The target is a GyrI-like domain-containing protein from Actinomycetota.

Target sequence: MVYEIEERELEPEVLASIRSWVSMEEMAERMGRDFDRITAVLRAQGVEPAGPPLAYYHAWTEDAGDLEVGFPVEQPFVARDGVVRSQLPGGKALFTVYIGQYDKIEPAYNAMQAYAVQNGLDLAPYMWERYLTKPDEEPDLSKHVTHVYWPLVEA

Starting minibinder sequence: MSRALRWLERFVEYAQDFMTPEMKEELEEMMRRLREDDDDDDDDDDRRVSGRGVFIYLAAVGAAIFWSRLA

This is the structural model for those sequences.
């Protein structure tokens, strides 16, 4: 596949999120509980997500990572039950749209890395994804849309 | 690489009741491919991702699952 890699200047975004160190063994349980908790806190306060869910990969190893999950929000809310107000950073980033199954996203990452090398850019050790497609509404995984954001660091 | 297979198996054991049939099939297909790579004296020749793939993959699937549940 050919991926179009964009260089963008991002605005900061406010999140309602939970950030924690997550092991691979507990990934499913932790993700389920975290999103349920975030949704419950926002609903109790009448706050709607401003966009699709995201995962912010602050750092990771082979078997664990510093993972922040949540939703962008544009309304105030009171931090509660481990759900905090946090922020996606602004600044320069690479951006691409991946369309396809979740297990086939690696070529998109490789394309972003190749683009960075070819253009003398330095990728951050952190990045995030947004998941624009609900599986219940689109059963064909080959049509699922993932937005990938990979910040650039200044040399 | 059997570590990645174990992680996927644990993920399925926990999350299967929250997955659509299509997502279950994706994970089962990935596990099957990882089992085939076990027969190989593999290393890192193939599309085996550099350390990031499995962690980010499971996080992405987890996020999608809970997006679906909240609908």
């Amino acid at each position: 596949m050919v991926y179009e890699i964009e260089e963008r200047e991002l605005e900061p975004e406010v999140l309602a999120s939970i950030r924690s160190w997550v092991s691979m063994e507990e990934m499913a349980e932790r993700m389920g509980r975290d999103f349920d908790r975030i949704t419950a806190v926002l609903r109790a306060q009448g706050v709607e997500p401003a966009g699709p869910p995201l995962a912010y990969y602050h750092a990771w190893t082979e078997d664990a990572g510093d993972l922040e999950v949540g939703f962008p929000v544009e309304q105030p809310f009171v931090a509660r039950d481990g759900v905090v107000r946090s922020q996606l950073p602004g600044g320069k980033a690479l951006f691409t749209v991946y369309i396809g199954q979740y297990d086939k996203i690696e070529p998109a990452y490789n394309a972003m890395q190749a683009y960075a090398v070819q253009n003398g850019l330095d990728l951050a050790p952190y990045m995030w994804e947004r998941y624009l497609t609900k599986p219940d509404e689109e059963p064909d995984l080959s049509k699922h849309v993932t937005h990938v954001y990979w910040p650039l660091v200044e040399a | 690489m059997s570590r990645a297979l174990r992680w996927l198996e644990r993920f399925v054991e926990y999350a299967q009741d929250f997955m659509t049939p299509e997502m279950k099939e994706e994970l089962e297909e990935m596990m099957r491919r990882l089992r085939e790579d076990d027969d190989d004296d593999d290393d890192d020749d193939d599309r085996r991702v550099s350390g990031r793939g499995v962690f980010i993959y499971l996080a992405a699937v987890g996020a999608a699952i809970f997006w679906s549940r909240l609908a």

All structures and binding outcomes described here are computed, and none has been measured.

## Round 1: L58→Y

L58→Y is a predicted loss for binding. In the starting design, L58 lies in the binder's third helix and rests against target M24. The tyrosine variant cannot be placed reliably on the target, so its contacts are unknown. A rigid ring with a polar hydroxyl may fit beside the methionine less well than leucine does. The starting design remains the baseline.

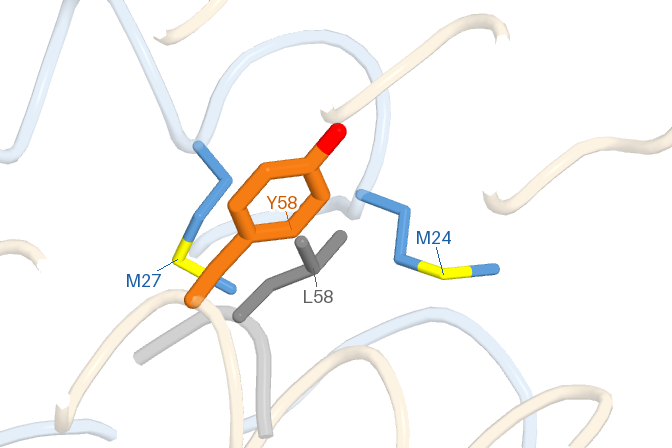
L58→Y is shown with target M24 and M27; in all close-ups the old side chain is gray, the new one orange and the target's residues blue. In every panel, a dashed line is a polar contact in that particular model; the text counts only contacts that most of the models share.

## Round 2: F55→M

With F55→M, the binder is predicted to hold the target less firmly. Binder F55, also in helix 3, sits among target M24, M27, Y57, W60, A64 and G65, a largely nonpolar patch. No dependable complex emerges with methionine. It keeps the hydrophobic character but lacks the flat, rigid ring that probably suits the target's aromatic residues. F55 stays.

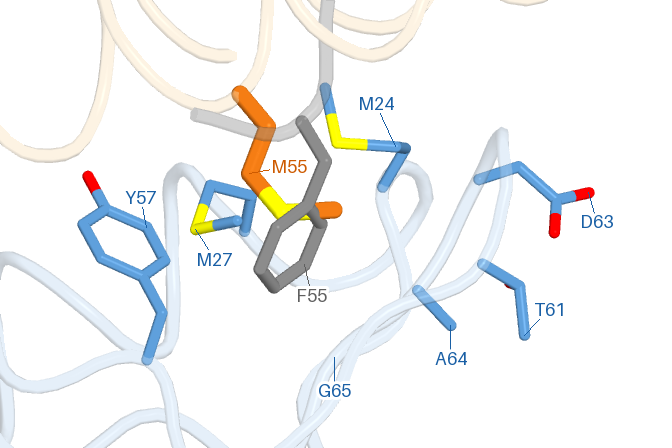
F55→M is shown with target M24, M27, Y57, A64 and G65.

## Round 3: V54→L and A59→V

Introducing V54→L and A59→V into the binder raises its predicted affinity for the target. Both lie in helix 3. L54 meets target M24, as the valine did, while V59 keeps the alanine's contacts with target M27 and Y57 and also reaches target L67. Elsewhere, binder R52 gains a salt bridge to target E106 and binder R10 meets target E25, although binder A64 leaves target Y102.

Slightly larger aliphatic side chains plausibly fill this hydrophobic surface better, but neither substitution is tested alone. Both enter the baseline.

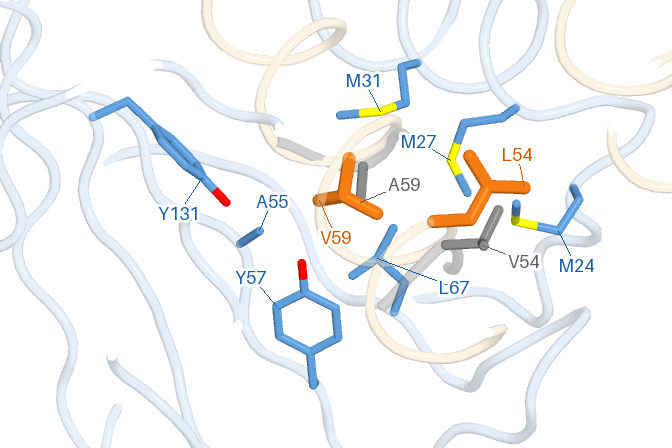
V54→L and A59→V are shown with target M24, M27, Y57 and L67.

## Round 4: W7→R, Y14→V and R52→L

Under W7→R, Y14→V and R52→L, the predicted affinity moves downward. In binder helix 1, R7 keeps the tryptophan's neighbors and adds salt bridges to target E25 and D63, while V14 still touches target A28 and E29. Binder R3, however, loses its salt bridge to target D63.

In helix 3, R52 lies along target W60 and Y109, pairs with E106 and hydrogen-bonds to N110 and Q113. Leucine retains only W60 and adds a backbone hydrogen bond to target E62. The lost polar network is a plausible cost, though the substitutions cannot be separated here. None is kept.

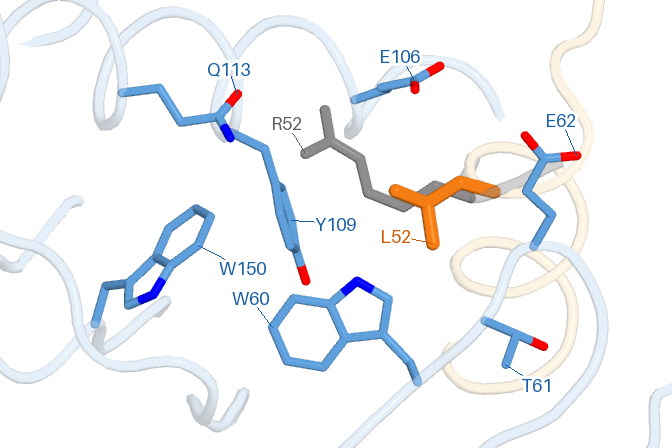
R52→L is shown with target W60, E62, E106, Y109 and Q113.

## Round 5: F55→L and L58→M

Following F55→L and L58→M, the target is predicted to be bound less well than by the baseline. Binder L55 still touches target M24, Y57 and W60 but loses M27, A64 and G65. Binder M58 keeps target M24 and extends to M27. Leucine seems to cover less of the patch than phenylalanine, and the methionine apparently does not compensate. The baseline is unchanged.

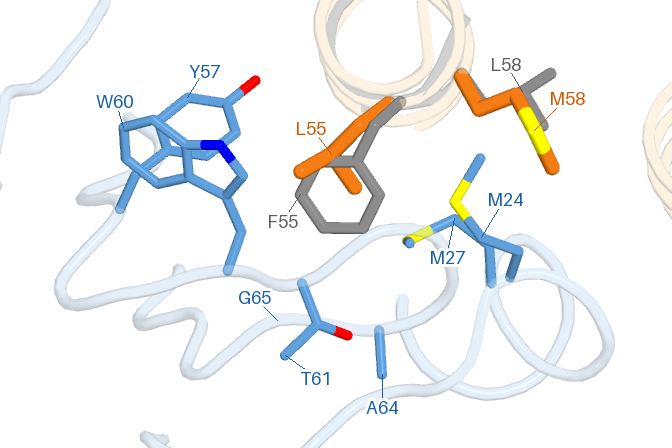
F55→L and L58→M are shown with target M24, M27, Y57, W60, A64 and G65.

## Round 6: E26→N

E26→N is expected to strengthen the complex with the target. In binder helix 2, E26 hydrogen-bonds to the backbone of target Y102 and D103, but its negative charge sits close to that of D103. Neutral asparagine hydrogen-bonds to D103 and stays against target L141, so relief of charge repulsion is the likely benefit.

Elsewhere, binder R6 gains a salt bridge to target E25 and binder A64 returns to target Y102, while binder E22 and M23 leave target L141. N26 joins the baseline.

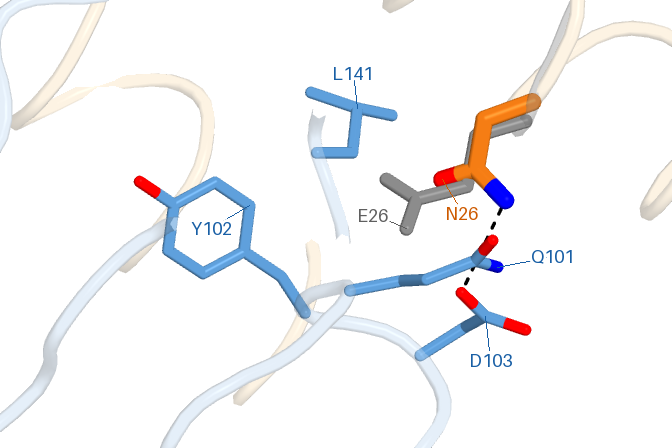
E26→N is shown with target Q101, Y102, D103 and L141.

## Round 7: R52→H and A60→L

Combining R52→H with A60→L is a large predicted loss for binding, and the variant has no trustworthy placement. Histidine is shorter than arginine and mostly uncharged, making it an unlikely partner for target E106. Binder A60 sits in helix 3 against target Y102 and Y131, where leucine may be too bulky. Either could be responsible, and neither is retained.

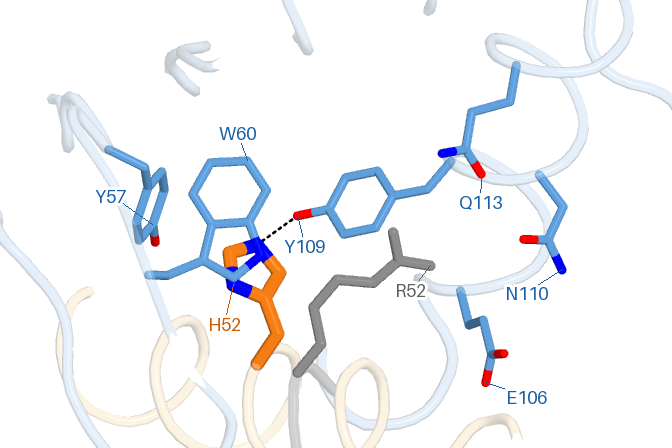
R52→H is shown with target W60, E106, Y109 and N110.

## Round 8: F55→A and R69→W

With F55→A and R69→W, the binder is predicted to hold the target far less firmly. Its position becomes uncertain, so only the old contacts inform the result. Alanine removes the ring that covers target M24, M27, Y57 and W60, and tryptophan cannot reproduce the salt bridge from binder R69, late in helix 3, to target D36. Round 2 makes the missing phenylalanine a reasonable suspect. The baseline stands.

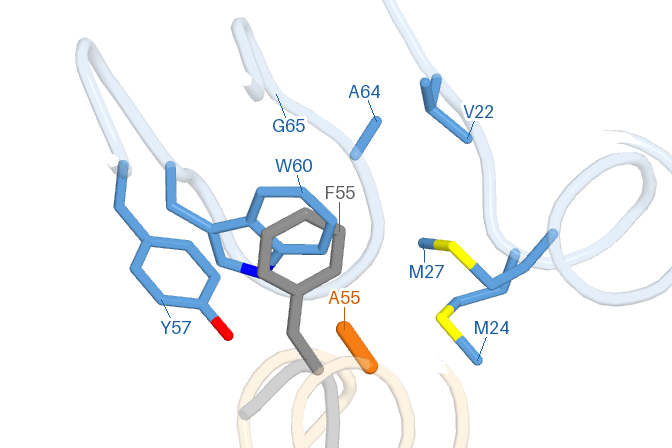
F55→A is shown with target M24, M27, Y57, W60, A64 and G65.

## Round 9: Y14→V and R52→P

Introducing Y14→V and R52→P sharply lowers the predicted affinity, and no reliable complex is obtained. Valine offers less surface than binder Y14 to target A28 and E29, although it reaches both in round 4. Proline removes the charge and hydrogen-bond donors that R52 presents to target E106 and N110, and it may also distort the start of helix 3. Both substitutions are dropped.

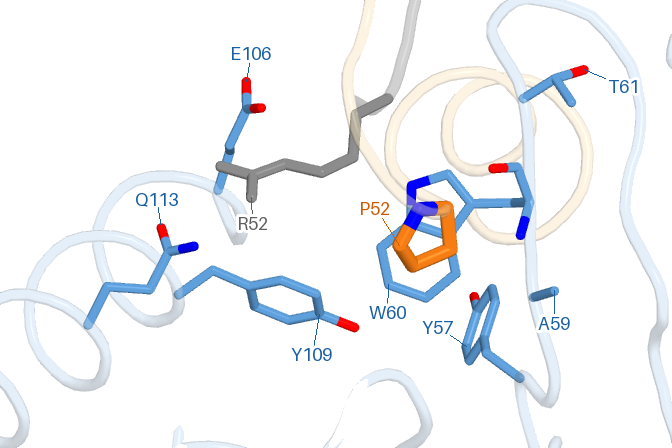
R52→P is shown laid onto the earlier design's pose, with target W60, E106, Y109 and Q113.

## Round 10: L58→H and A63→I

Under L58→H and A63→I, the predicted affinity moves steeply downward, and the binding geometry is unresolved. Histidine puts a polar ring where binder L58 meets target M24, echoing round 1. Binder A63, in helix 3, lies against target F35 and Y131, where a branched isoleucine may not fit. Their separate effects are unknown, and the baseline is retained.

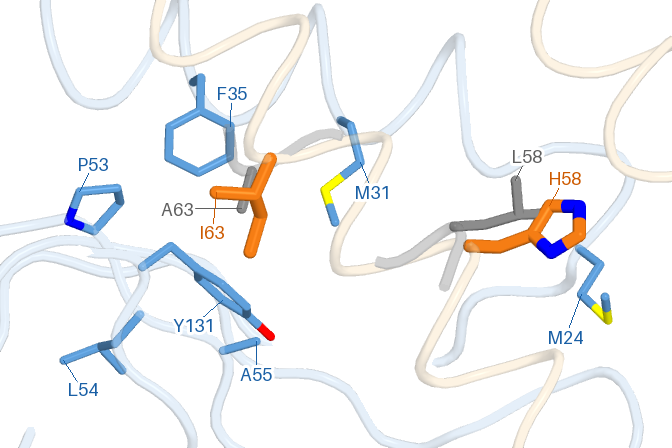
L58→H and A63→I are shown with target M24, M31, F35 and Y131.

## Round 11: E22→H and R52→H

Following E22→H and R52→H, the target is predicted to be bound far less well than by the baseline. In binder helix 2, E22 touches only target P139, whereas histidine hydrogen-bonds to that residue's backbone and also reaches D140 and L141.

Binder H52 hydrogen-bonds to target W60 and, backbone to backbone, to E62, but gives up E106, Y109 and N110. Binder F55 also loses target W60. These losses appear to outweigh any benefit at position 22, and neither substitution is kept.

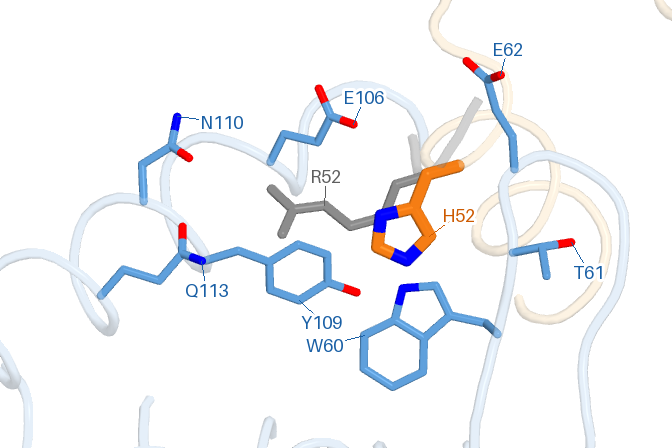
R52→H is shown with target W60, E62, E106, Y109 and N110.

## Round 12: N26→K and I56→Y

Together, N26→K and I56→Y are expected to weaken the complex greatly, and the variant cannot be positioned with confidence. Lysine replaces the asparagine that hydrogen-bonds to target D103, although its charge could in principle suit that acid. Binder I56, in helix 3, nestles among target Y57, I105 and Y109, where tyrosine may be too long. The cause remains unassigned, and the baseline stays.

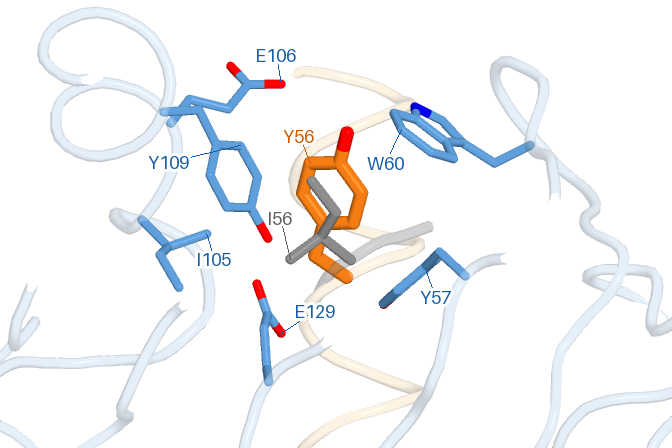
I56→Y is shown with target Y57, I105 and Y109.

## Round 13: R52→L

R52→L alone is a large predicted loss for binding. Leucine touches target W60 but loses Y109, the salt bridge to E106 and the hydrogen bond to N110. Binder F55 also leaves target W60, and binder R6 no longer pairs with target E25.

This round isolates position 52. Arginine probably suits it because its long chain lies along aromatic residues while its charged tip reaches polar partners, and leucine supplies only nonpolar contact. R52 stays.

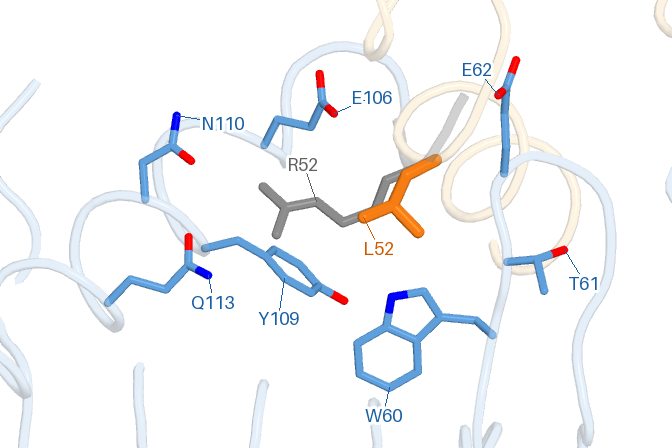
R52→L is shown with target W60, E106, Y109 and N110.

## Round 14: R52→F, F55→M and Y57→T

With R52→F, F55→M and Y57→T, the binder is predicted to hold the target much less firmly, and it shifts position. Binder F52 contacts target Y57, W60 and Y109 but makes none of arginine's polar bonds. Binder M55 keeps the phenylalanine's neighbors here. Binder T57, in helix 3, stays against target Y102 and D103 and adds a hydrogen bond to the Y102 backbone.

Binder R3 and R6 lose their salt bridges to target D63 and E25, while binder E22 gains one to target K104. Nonpolar contact at position 52 again seems insufficient, though the shift complicates attribution. The baseline is unchanged.

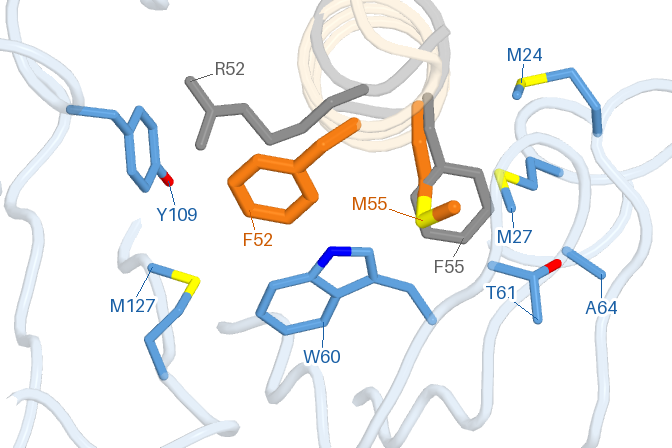
R52→F and F55→M are shown with target M24, M27, W60, A64 and Y109.

## Round 15: Y14→R and F66→L

Introducing Y14→R and F66→L greatly lowers the predicted affinity. Binder R14 keeps target A28 and E29 and forms a salt bridge with the latter. In helix 3, F66 spans A28, M31, G32 and F35 along a target helix, whereas leucine reaches only F35. Binder R52 also loses its hydrogen bond to target N110. The reduced coverage at position 66 plausibly outweighs the new charge pair. Neither substitution is carried forward.

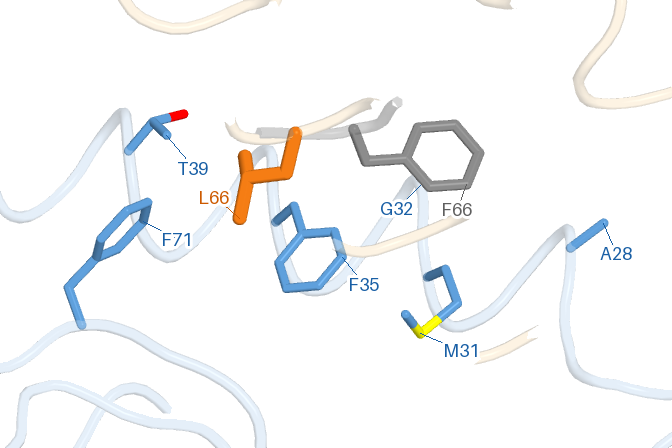
F66→L is shown with target A28, M31, G32 and F35.

## Round 16: R6→K and F66→V

Under R6→K and F66→V, the predicted affinity moves far downward. In binder helix 1, lysine makes no lasting contact in place of the R6 salt bridge to target E25. Binder V66 touches only target F35. Binder S68 gains hydrogen bonds to target D136, but binder R52 loses its salt bridge to target E106.

The parallel with round 15 suggests that position 66 needs a broad ring, although it is never changed alone. The baseline stands.

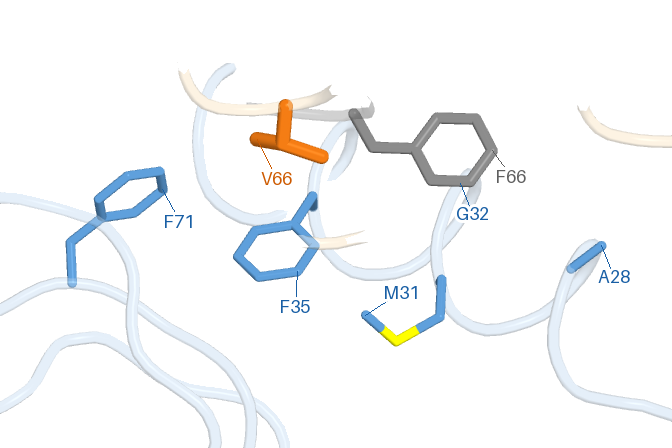
F66→V is shown with target A28, M31, G32 and F35.

## Round 17: A63→L

Following A63→L, the target is predicted to be bound far less well than by the baseline, and no credible arrangement of the complex is found. The methyl group of binder A63 fits against target F35 and Y131. Together with the isoleucine of round 10, this result suggests that the site has little room for a bulky side chain, even a hydrophobic one. A63 stays.

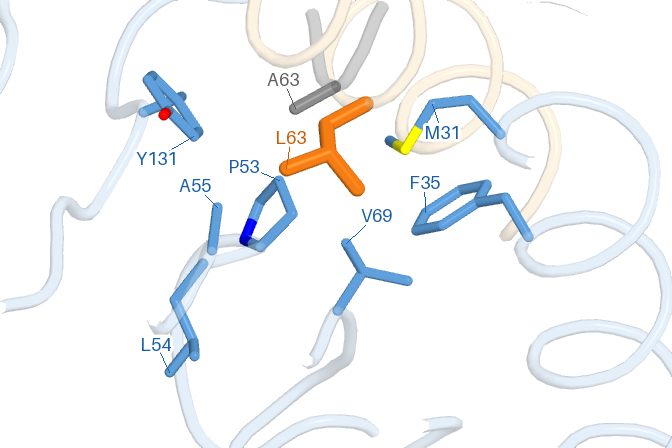
A63→L is shown with target M31, F35 and Y131.

## Round 18: G62→A, A64→V and R69→A

G62→A, A64→V and R69→A, all in binder helix 3, are expected to strengthen the complex. A62 rests against target M31, which glycine only grazes, and alanine generally stabilizes a helix better. V64 keeps target Y102 and P135 and adds Y131. A69 gives up the salt bridge to target D36 and makes no persistent contact.

Binder W67 and L70 now reach target F35, while binder A63 leaves it. Binder I56 loses target Y57, and the salt bridge from binder R6 to target E25 disappears. Better nonpolar filling may account for the gain, but no single substitution can be credited. All three are kept.

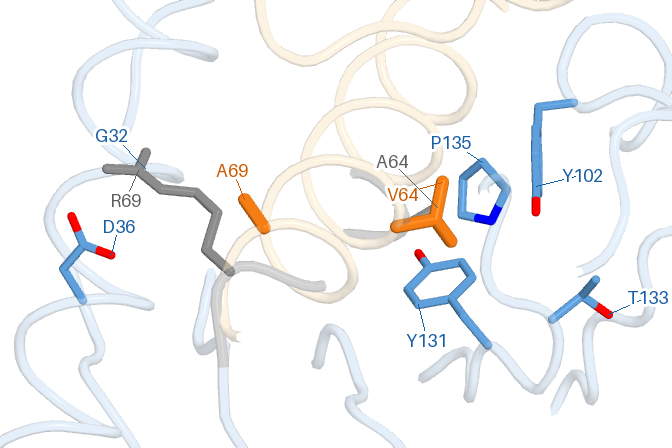
A64→V and R69→A are shown with target D36, Y102, Y131 and P135.

## The resulting design

The best design overall is that of round 18, which carries E26→N, V54→L, A59→V, G62→A, A64→V and R69→A. Its interface is modelled with confidence, and it is predicted to bind far better than the starting design.

Final sequence: MSRALRWLERFVEYAQDFMTPEMKENLEEMMRRLREDDDDDDDDDDRRVSGRGLFIYLVAVAAVIFWSALA

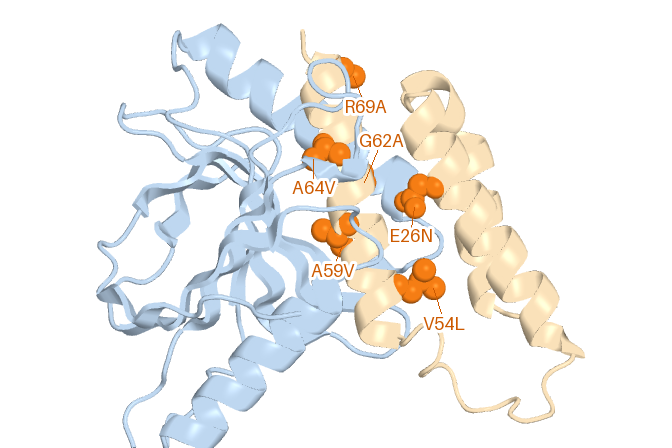
The whole final complex is shown with the target pale blue, the binder pale orange and the side chains that differ from the start as orange spheres.

The predictions favor an interface carried by binder helix 3, with support from helices 1 and 2. Position 52 favors arginine, which lies along target W60 and Y109 and reaches E106, N110 and Q113. Position 55 favors phenylalanine against target M24, M27, Y57 and W60, and position 58 favors leucine beside target M24. Phenylalanine also appears preferred at position 66, over target A28, M31, G32 and F35, though that evidence comes from combined substitutions.

Around these anchors, the predictions favor modest nonpolar enlargement at binder positions 54, 59, 62 and 64, tested only in groups, and a neutral hydrogen-bonding residue at position 26. They argue against an acid beside target D103, bulk at binder position 63 and, less certainly, bulk at 56 and 60. Peripheral salt bridges to target E25 and D36 appear dispensable, and no variant that adds peripheral contacts while replacing an anchor is predicted to bind better.